Side-chain changes in a minibinder against a Hamadaea MmcQ/YjbR protein

The target, an MmcQ/YjbR family DNA-binding protein from Hamadaea: MSDAQTARRLGLELPEAEDHSSAGFVQLRVRGKQFAWTFLDRAEPSGPREPEINVLAIRCTAADKQALLASDAEKFFTTDHYRGFPAILVRLAKVDDDELRELLIEGWRCQVPKKLAKEFDARHGA

The starting binder, 72 residues long: SKELEEARKVFKEIFEIGKEIRKELKKAGFLTPLADNALDRFEYIINNADSIAKIEKQFIDVLEVIEDYLKQ

Predicted structure:
């Protein structure tokens, strides 16, 4: 079982990761691009959204998104708004820290040049 | 805290402009989850943050998201 504080810590271990988190909202960027952020849900079309602290959006490829959604609906989901967007919604309480680390690495990988990703993999035994 | 409440009023007016921009982006088919998330987070922080600096940081984040949109 993981949480937002753990996600923030694990994501910041990644090369060039920047912490833009504020007021309990996780926002992690690399080279100006977000790779993880706290999901906000809107119950009413015109109403305010509130953070779902235990739901983190993580950047992913379309292929990985489809695979994750098929693997475990308790861990991974999407919404109509997110359906065509390259990010997966993760229920942090349903994943362990090792799973979360791998998800964050893949989100970071989507946002960095291939050279940096290859250097990271070489150092960490991909 | 008097200064914080004055800042909230100013940023709420700015957020109303952001709502109009969101409405136009939605009409044009350009409203992504990232843009929507940034505006919703800004609204939440305006109403709930305990310092002006937190609100200002969130405003800068919204501007960065909008700038990325305009460069596409």
């Amino acid at each position: 079982m993981s949480d937002a504080q753990t996600a923030r810590r694990l994501g910041l271990e990644l090369p060039e990761a920047e912490d833009h988190s504020s007021a309990g909202f996780v926002q992690l960027r690399v080279r100006g691009k977000q790779f993880a952020w706290t999901f906000l849900d809107r119950a009413e079309p015109s109403g305010p959204r509130e953070p779902e602290i235990n739901v983190l959006a993580i950047r992913c490829t379309a292929a990985d998104k489809q695979a994750l959604l098929a693997s475990d609906a308790e861990k991974f989901f999407t919404t109509d708004h997110y359906r065509g967007f390259p990010a997966i919604l993760v229920r942090l309480a349903k994943v362990d820290d090792d799973e979360l680390r791998e998800l964050l690495i893949e989100g970071w990988r989507c946002q960095v040049p291939k050279k940096l990703a290859k250097e990271f993999d070489a150092r960490h035994g991909a | 805290s008097k200064e914080l409440e004055e800042a909230r009023k100013v940023f709420k007016e700015i957020f109303e402009i952001g709502k109009e921009i969101r409405k136009e982006l939605k009409k044009a088919g350009f409203l992504t989850p990232l843009a929507d998330n940034a505006l919703d987070r800004f609204e939440y922080i305006i109403n709930n943050a305990d310092s002006i600096a937190k609100i200002e940081k969130q405003f800068i984040d919204v501007l960065e998201v909008i700038e990325d949109y305009l460069k596409q």

The site on the target combined aromatic side chains (F25, W37, Y82, F85), polar strand residues (Q27, Q34) and several arginines (R29, R42, R49). The binder engaged it mainly through helix 2, with helix 3 alongside target S21, Q27 and R29. All structures and outcomes here were computed, and none was measured. Each step changed the incumbent, the best design up to that point.

Step 1. D36L and D61H removed two binder carboxylates. D36 had paired with target R42 and R49 and hydrogen-bonded to H81, while D61 had engaged target Q27 and R29. This binder was predicted to underperform the incumbent. It could not be placed reliably, so the cost of losing salt bridges is only an inference.

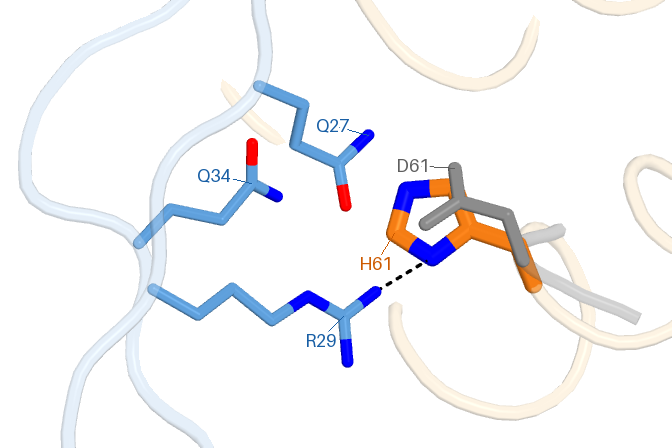
D61H near target Q27, R29 and Q34, with the old side chain gray, the new one orange and target residues blue. Each close-up shows one of several predicted models, with close polar atoms joined by dashes; a bond that most other predictions lack is treated as absent in the text.

Step 2. L34D and I45A altered helix 2, where L34 had rested against target Q34, W37 and F85, and I45 against target F25. Predicted binding was reduced. No dependable pose emerged, but a charge beside aromatic rings and a shortened side chain could each weaken hydrophobic packing.

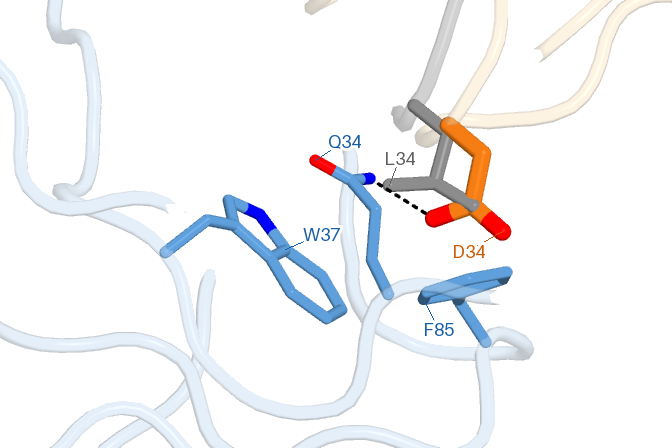
L34D with target Q34, W37 and F85.

Step 3. L31T changed a loop residue that had grazed target H81, and L34F put a ring where leucine had met target W37 and F85. In the prediction, the binder fell far behind the incumbent. Its placement was uncertain; phenylalanine may have been too bulky, though the loop change could also have contributed.

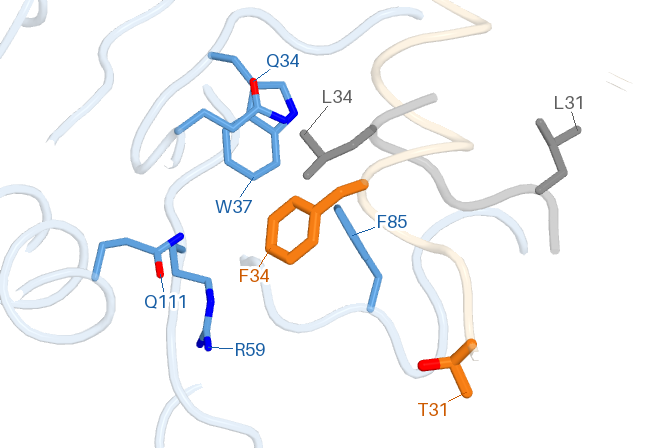
L34F and L31T with target Q34, W37 and F85.

Step 4. K57R and D61H changed helix 3, where K57 had hydrogen-bonded to the backbone of target S21 and D61 had paired with target R29. The computed verdict was unfavorable. The pose was unresolved, but histidine at 61, shared with step 1, may be a poor partner for that arginine.

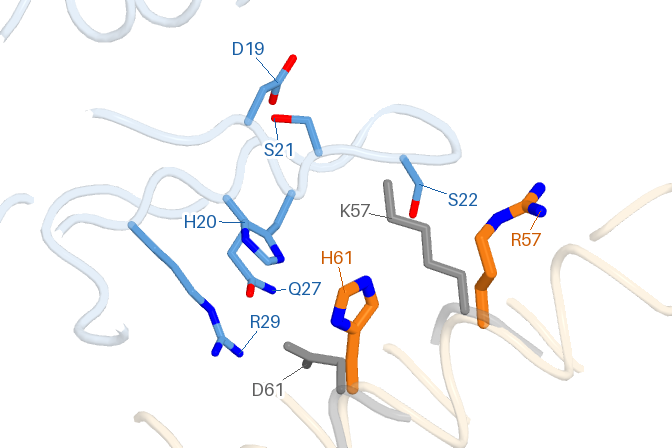
D61H and K57R with target H20, S21, Q27 and R29.

Step 5. E64W replaced a helix 3 glutamate that had formed a salt bridge with target R29. The modelled interaction kept about the strength of the incumbent, which was retained. Tryptophan only brushed the arginine, suggesting that this bridge contributed little.

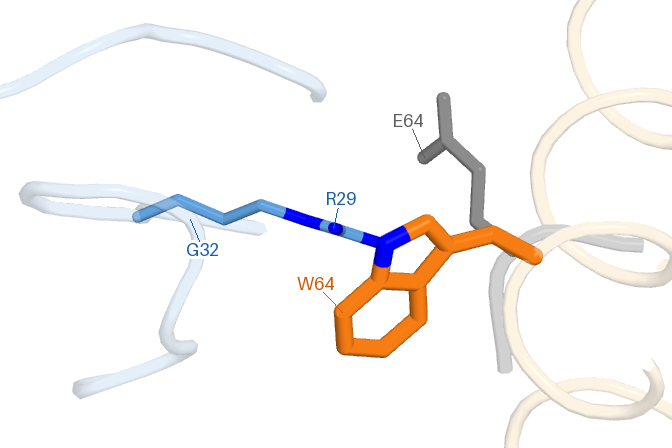
E64W with target R29 and G32.

Step 6. L34I reshaped the side chain against target Q34, W37 and F85, while N37L removed an amide that had hydrogen-bonded to the backbone of target T38. This binder was predicted to underperform the incumbent badly. No reliable pose was found, but leucine cannot make that side-chain bond, a plausible cause.

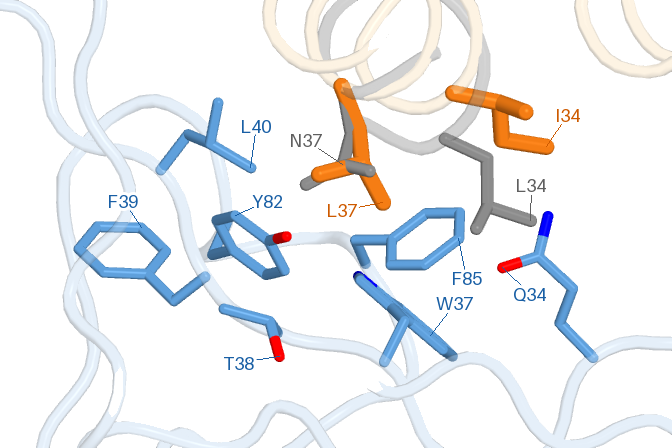
N37L and L34I, laid onto the earlier design's pose, with target Q34, W37, T38 and F85.

Step 7. L34I was next paired with D40G, removing a helix 2 aspartate that had bridged to target R42 and R49. Predicted binding was essentially unchanged, and neither change was kept. Isoleucine preserved leucine's contacts, glycine skimmed target L40, and binder E64 lost its salt bridge. The apparent tolerance of isoleucine points to N37L as the liability in step 6.

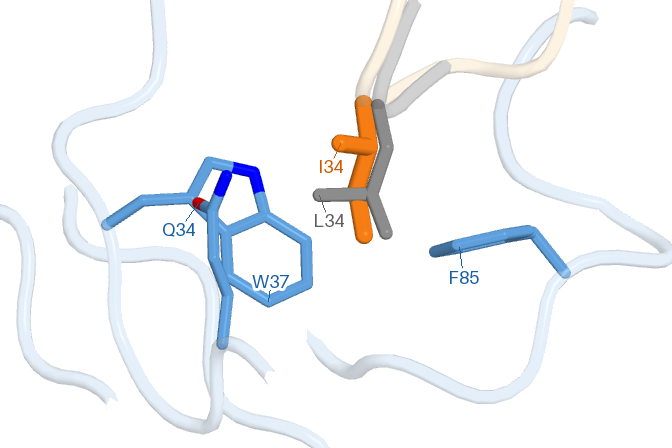
L34I with target Q34, W37 and F85.

Step 8. N37L and D40N changed the binder's links to the target T38 backbone and to target R42 and R49, respectively. The binder fared far worse than the incumbent in the calculation. Its position was undetermined, but since 40 had accepted glycine, suspicion again fell on N37L.

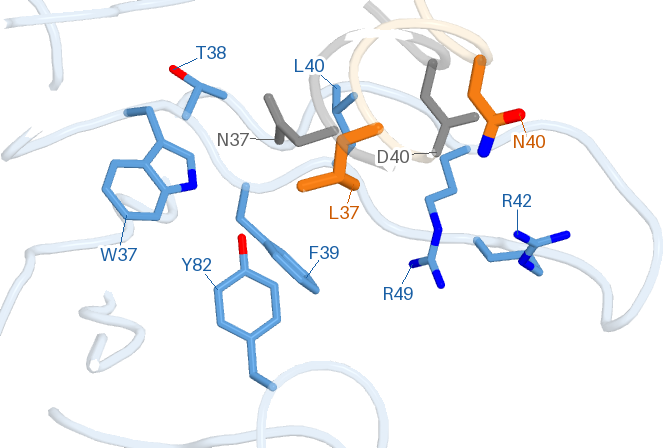
N37L and D40N with target W37, T38, R42 and R49.

Step 9. A35L in helix 2 and K54E in helix 3 replaced residues with no persistent target contact. The computed verdict was strongly favorable, and this became the incumbent. E54 now lay against target A23, while L35 still had no regular partner, so contacts hardly explain the gain. The charge reversal may have suited the arginine-rich site, or leucine may have steadied the binder's fold.

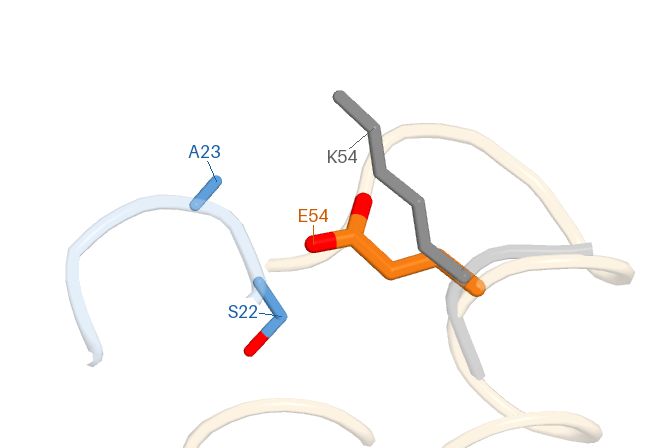
K54E with target S22 and A23.

Step 10. L34Y enlarged the residue against target Q34, W37 and F85, and E54D shortened the one against target A23. The modelled interaction lost much strength against the incumbent. Tyrosine kept the same neighbors, but D54 made no lasting contact and binder K57 released the target S21 backbone. Either crowding at 34 or insufficient reach at 54 could account for it.

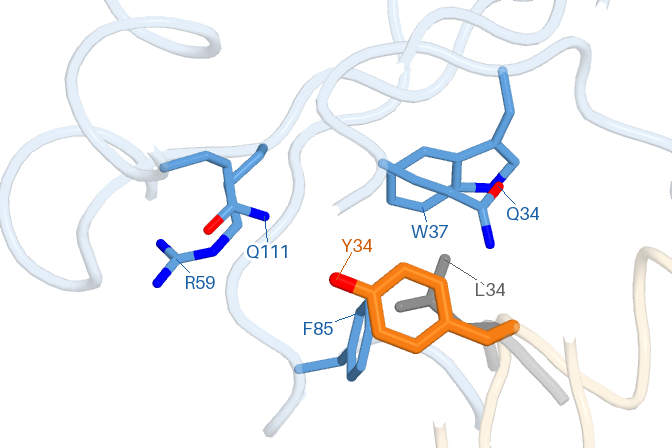
L34Y with target Q34, W37 and F85.

Step 11. N37Y alone replaced the asparagine that had leaned on target W37 and bonded to the target T38 backbone. This binder was predicted to fall well short of the incumbent. It had no trustworthy pose. Together with the leucine variants, this suggests that 37 needs a small polar side chain.

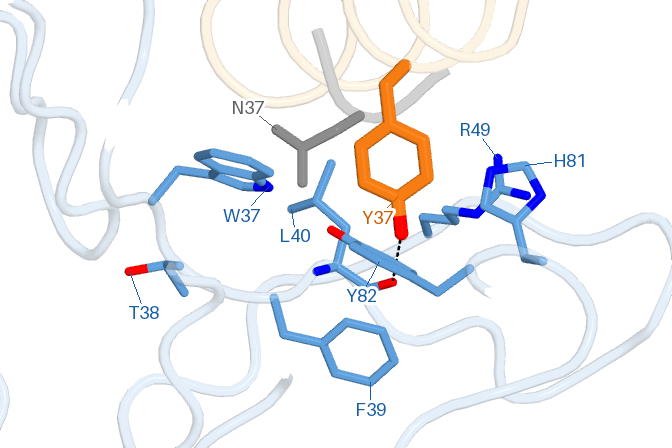
N37Y with target W37, T38 and Y82.

Step 12. P33F changed the proline against target H81, Y82 and F85, and D61L removed the carboxylate engaging target Q27 and R29. Predicted binding improved, and both were carried forward. F33 kept proline's partners, and L61 settled against target H20 and R29. Binder N37 switched its hydrogen bond from target T38 to Q34, binder R41 gained target Q27 and Q34, and binder L34 lost target Q34 and W37. Added nonpolar contact at either changed position may have helped.

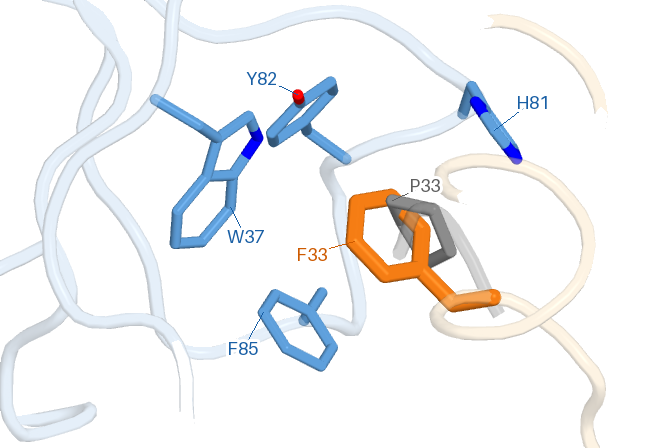
P33F with target W37, H81, Y82 and F85.

Step 13. A38N replaced a helix 2 alanine that had made no consistent target contact. The binder was computed to outperform the incumbent and succeeded it. N38 hydrogen-bonded to target R29 and Q34, probably the source of the gain. Binder Q58 also bonded to target Q27, and binder L34 regained target Q34. In exchange, binder D36, R41 and K57 gave up hydrogen bonds, and R41 ended up near target R29.

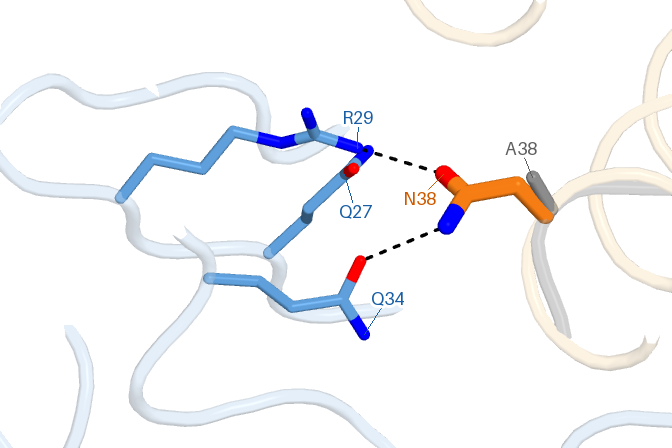
A38N with target Q27, R29 and Q34.

Step 14. F33M removed the ring against target H81, Y82 and F85, and D36L replaced another neighbor of target H81. The predicted verdict was strongly unfavorable. With no credible pose, the cause stayed open: flexible methionine may fit the aromatic patch poorly, but D36L had also featured in step 1.

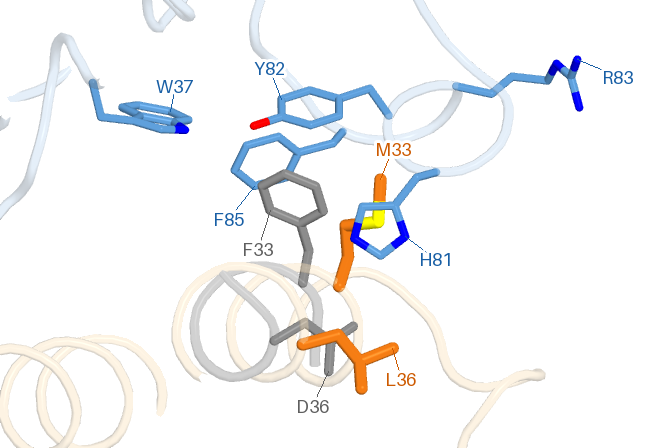
F33M and D36L with target H81, Y82 and F85.

Step 15. R41W replaced a helix 2 arginine that had lain along target F25 and hydrogen-bonded to target Q27; V65T changed a helix 3 residue just reaching target R29. The modelled interaction was far weaker than the incumbent's. W41 contacted target F25, T38, L40 and P51, while T65 disengaged. Binder L34 and N37 lost target Q34, and binder D36 lost target H81, suggesting that the large ring displaced helix 2.

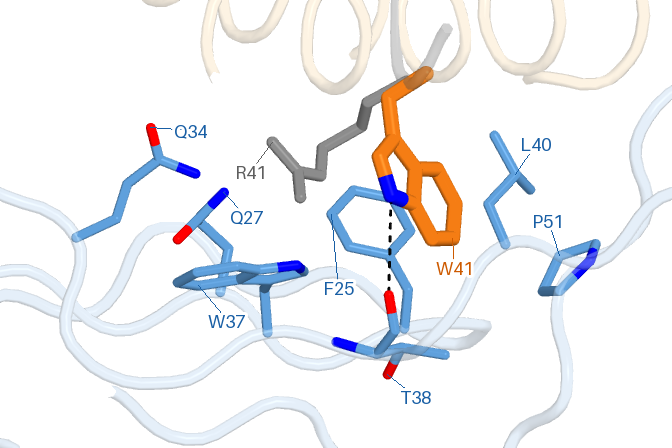
R41W with target F25, Q27, T38, L40 and P51.

Step 16. L34N made the contact with target Q34 and F85 polar, and R41E reversed the binder's charge beside target R29. This binder was predicted to trail the incumbent by a wide margin. E41 gained a salt bridge to target R29 and a hydrogen bond to target Q34, but binder N34 held no stable contact and binder D36 left target H81. Lost hydrophobic packing may have outweighed the new charge pair.

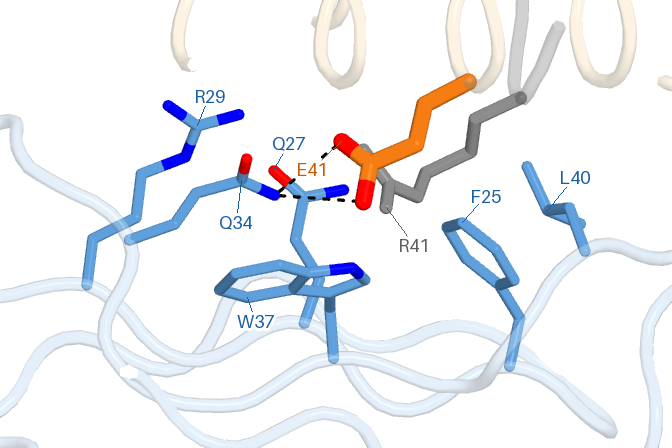
R41E with target F25, Q27, R29 and Q34.

Step 17. L61W enlarged the helix 3 residue seated against target H20 and R29. Predicted binding was sharply reduced. W61 packed against and hydrogen-bonded to target H20 but left R29, and binder R41 and Q58 lost their hydrogen bonds to target Q27. The indole probably disturbed that network more than gains elsewhere, including binder E64's restored salt bridge, could repay.

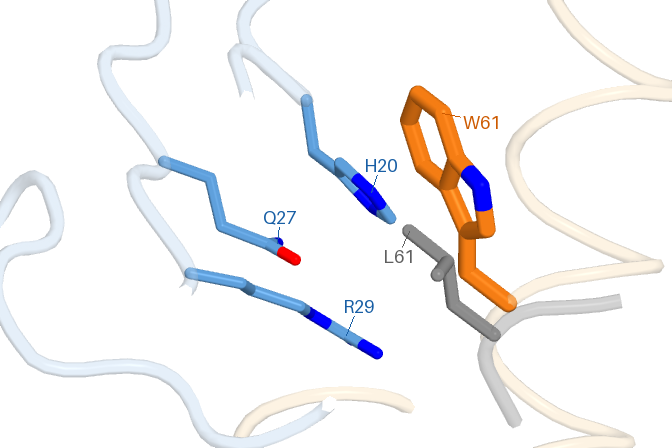
L61W with target H20, Q27 and R29.

The best design came from step 13 and carried P33F, A35L, A38N, K54E and D61L. It was predicted to bind far better than the start, with a confidently modelled interface.

Its sequence: SKELEEARKVFKEIFEIGKEIRKELKKAGFLTFLLDNNLDRFEYIINNADSIAEIEKQFILVLEVIEDYLKQ

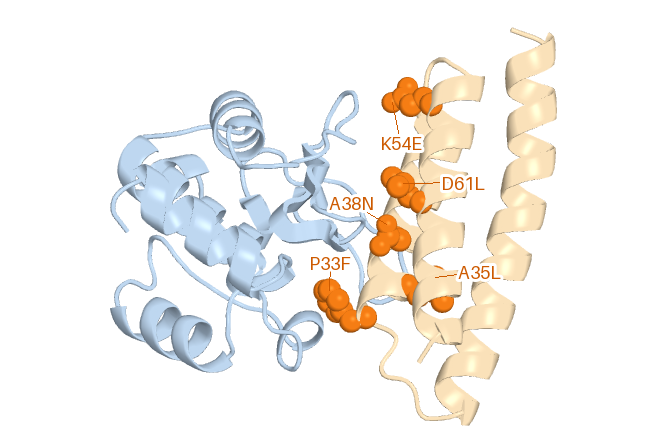
The final complex, with the target pale blue, the binder pale orange and side chains that differ from the start as orange spheres.

The predictions favored a helix 2 that begins with hydrophobic contacts: phenylalanine at 33 against target H81, Y82 and F85, and a leucine-sized aliphatic residue at 34. Further along, they favored asparagines at 37 and 38 bonding to target Q34, with 38 also reaching target R29. The best design kept aspartate at 36 beside target H81 and arginine at 41 across target F25 and Q27. On helix 3, the predictions favored glutamate at 54 by target S22 and leucine at 61 against target H20 and R29, although these, like binder F33 and L35, were introduced only in pairs.

The clearest things to avoid were large rings at binder positions 37 and 61. Paired changes also argued against aromatic or polar residues at 34, leucine at 36 or 37, tryptophan or glutamate at 41, and histidine at 61. Salt bridges from binder 40 and 64 appeared dispensable, so predicted binding seemed to depend more on side chains of suitable size and well-placed hydrogen bonds.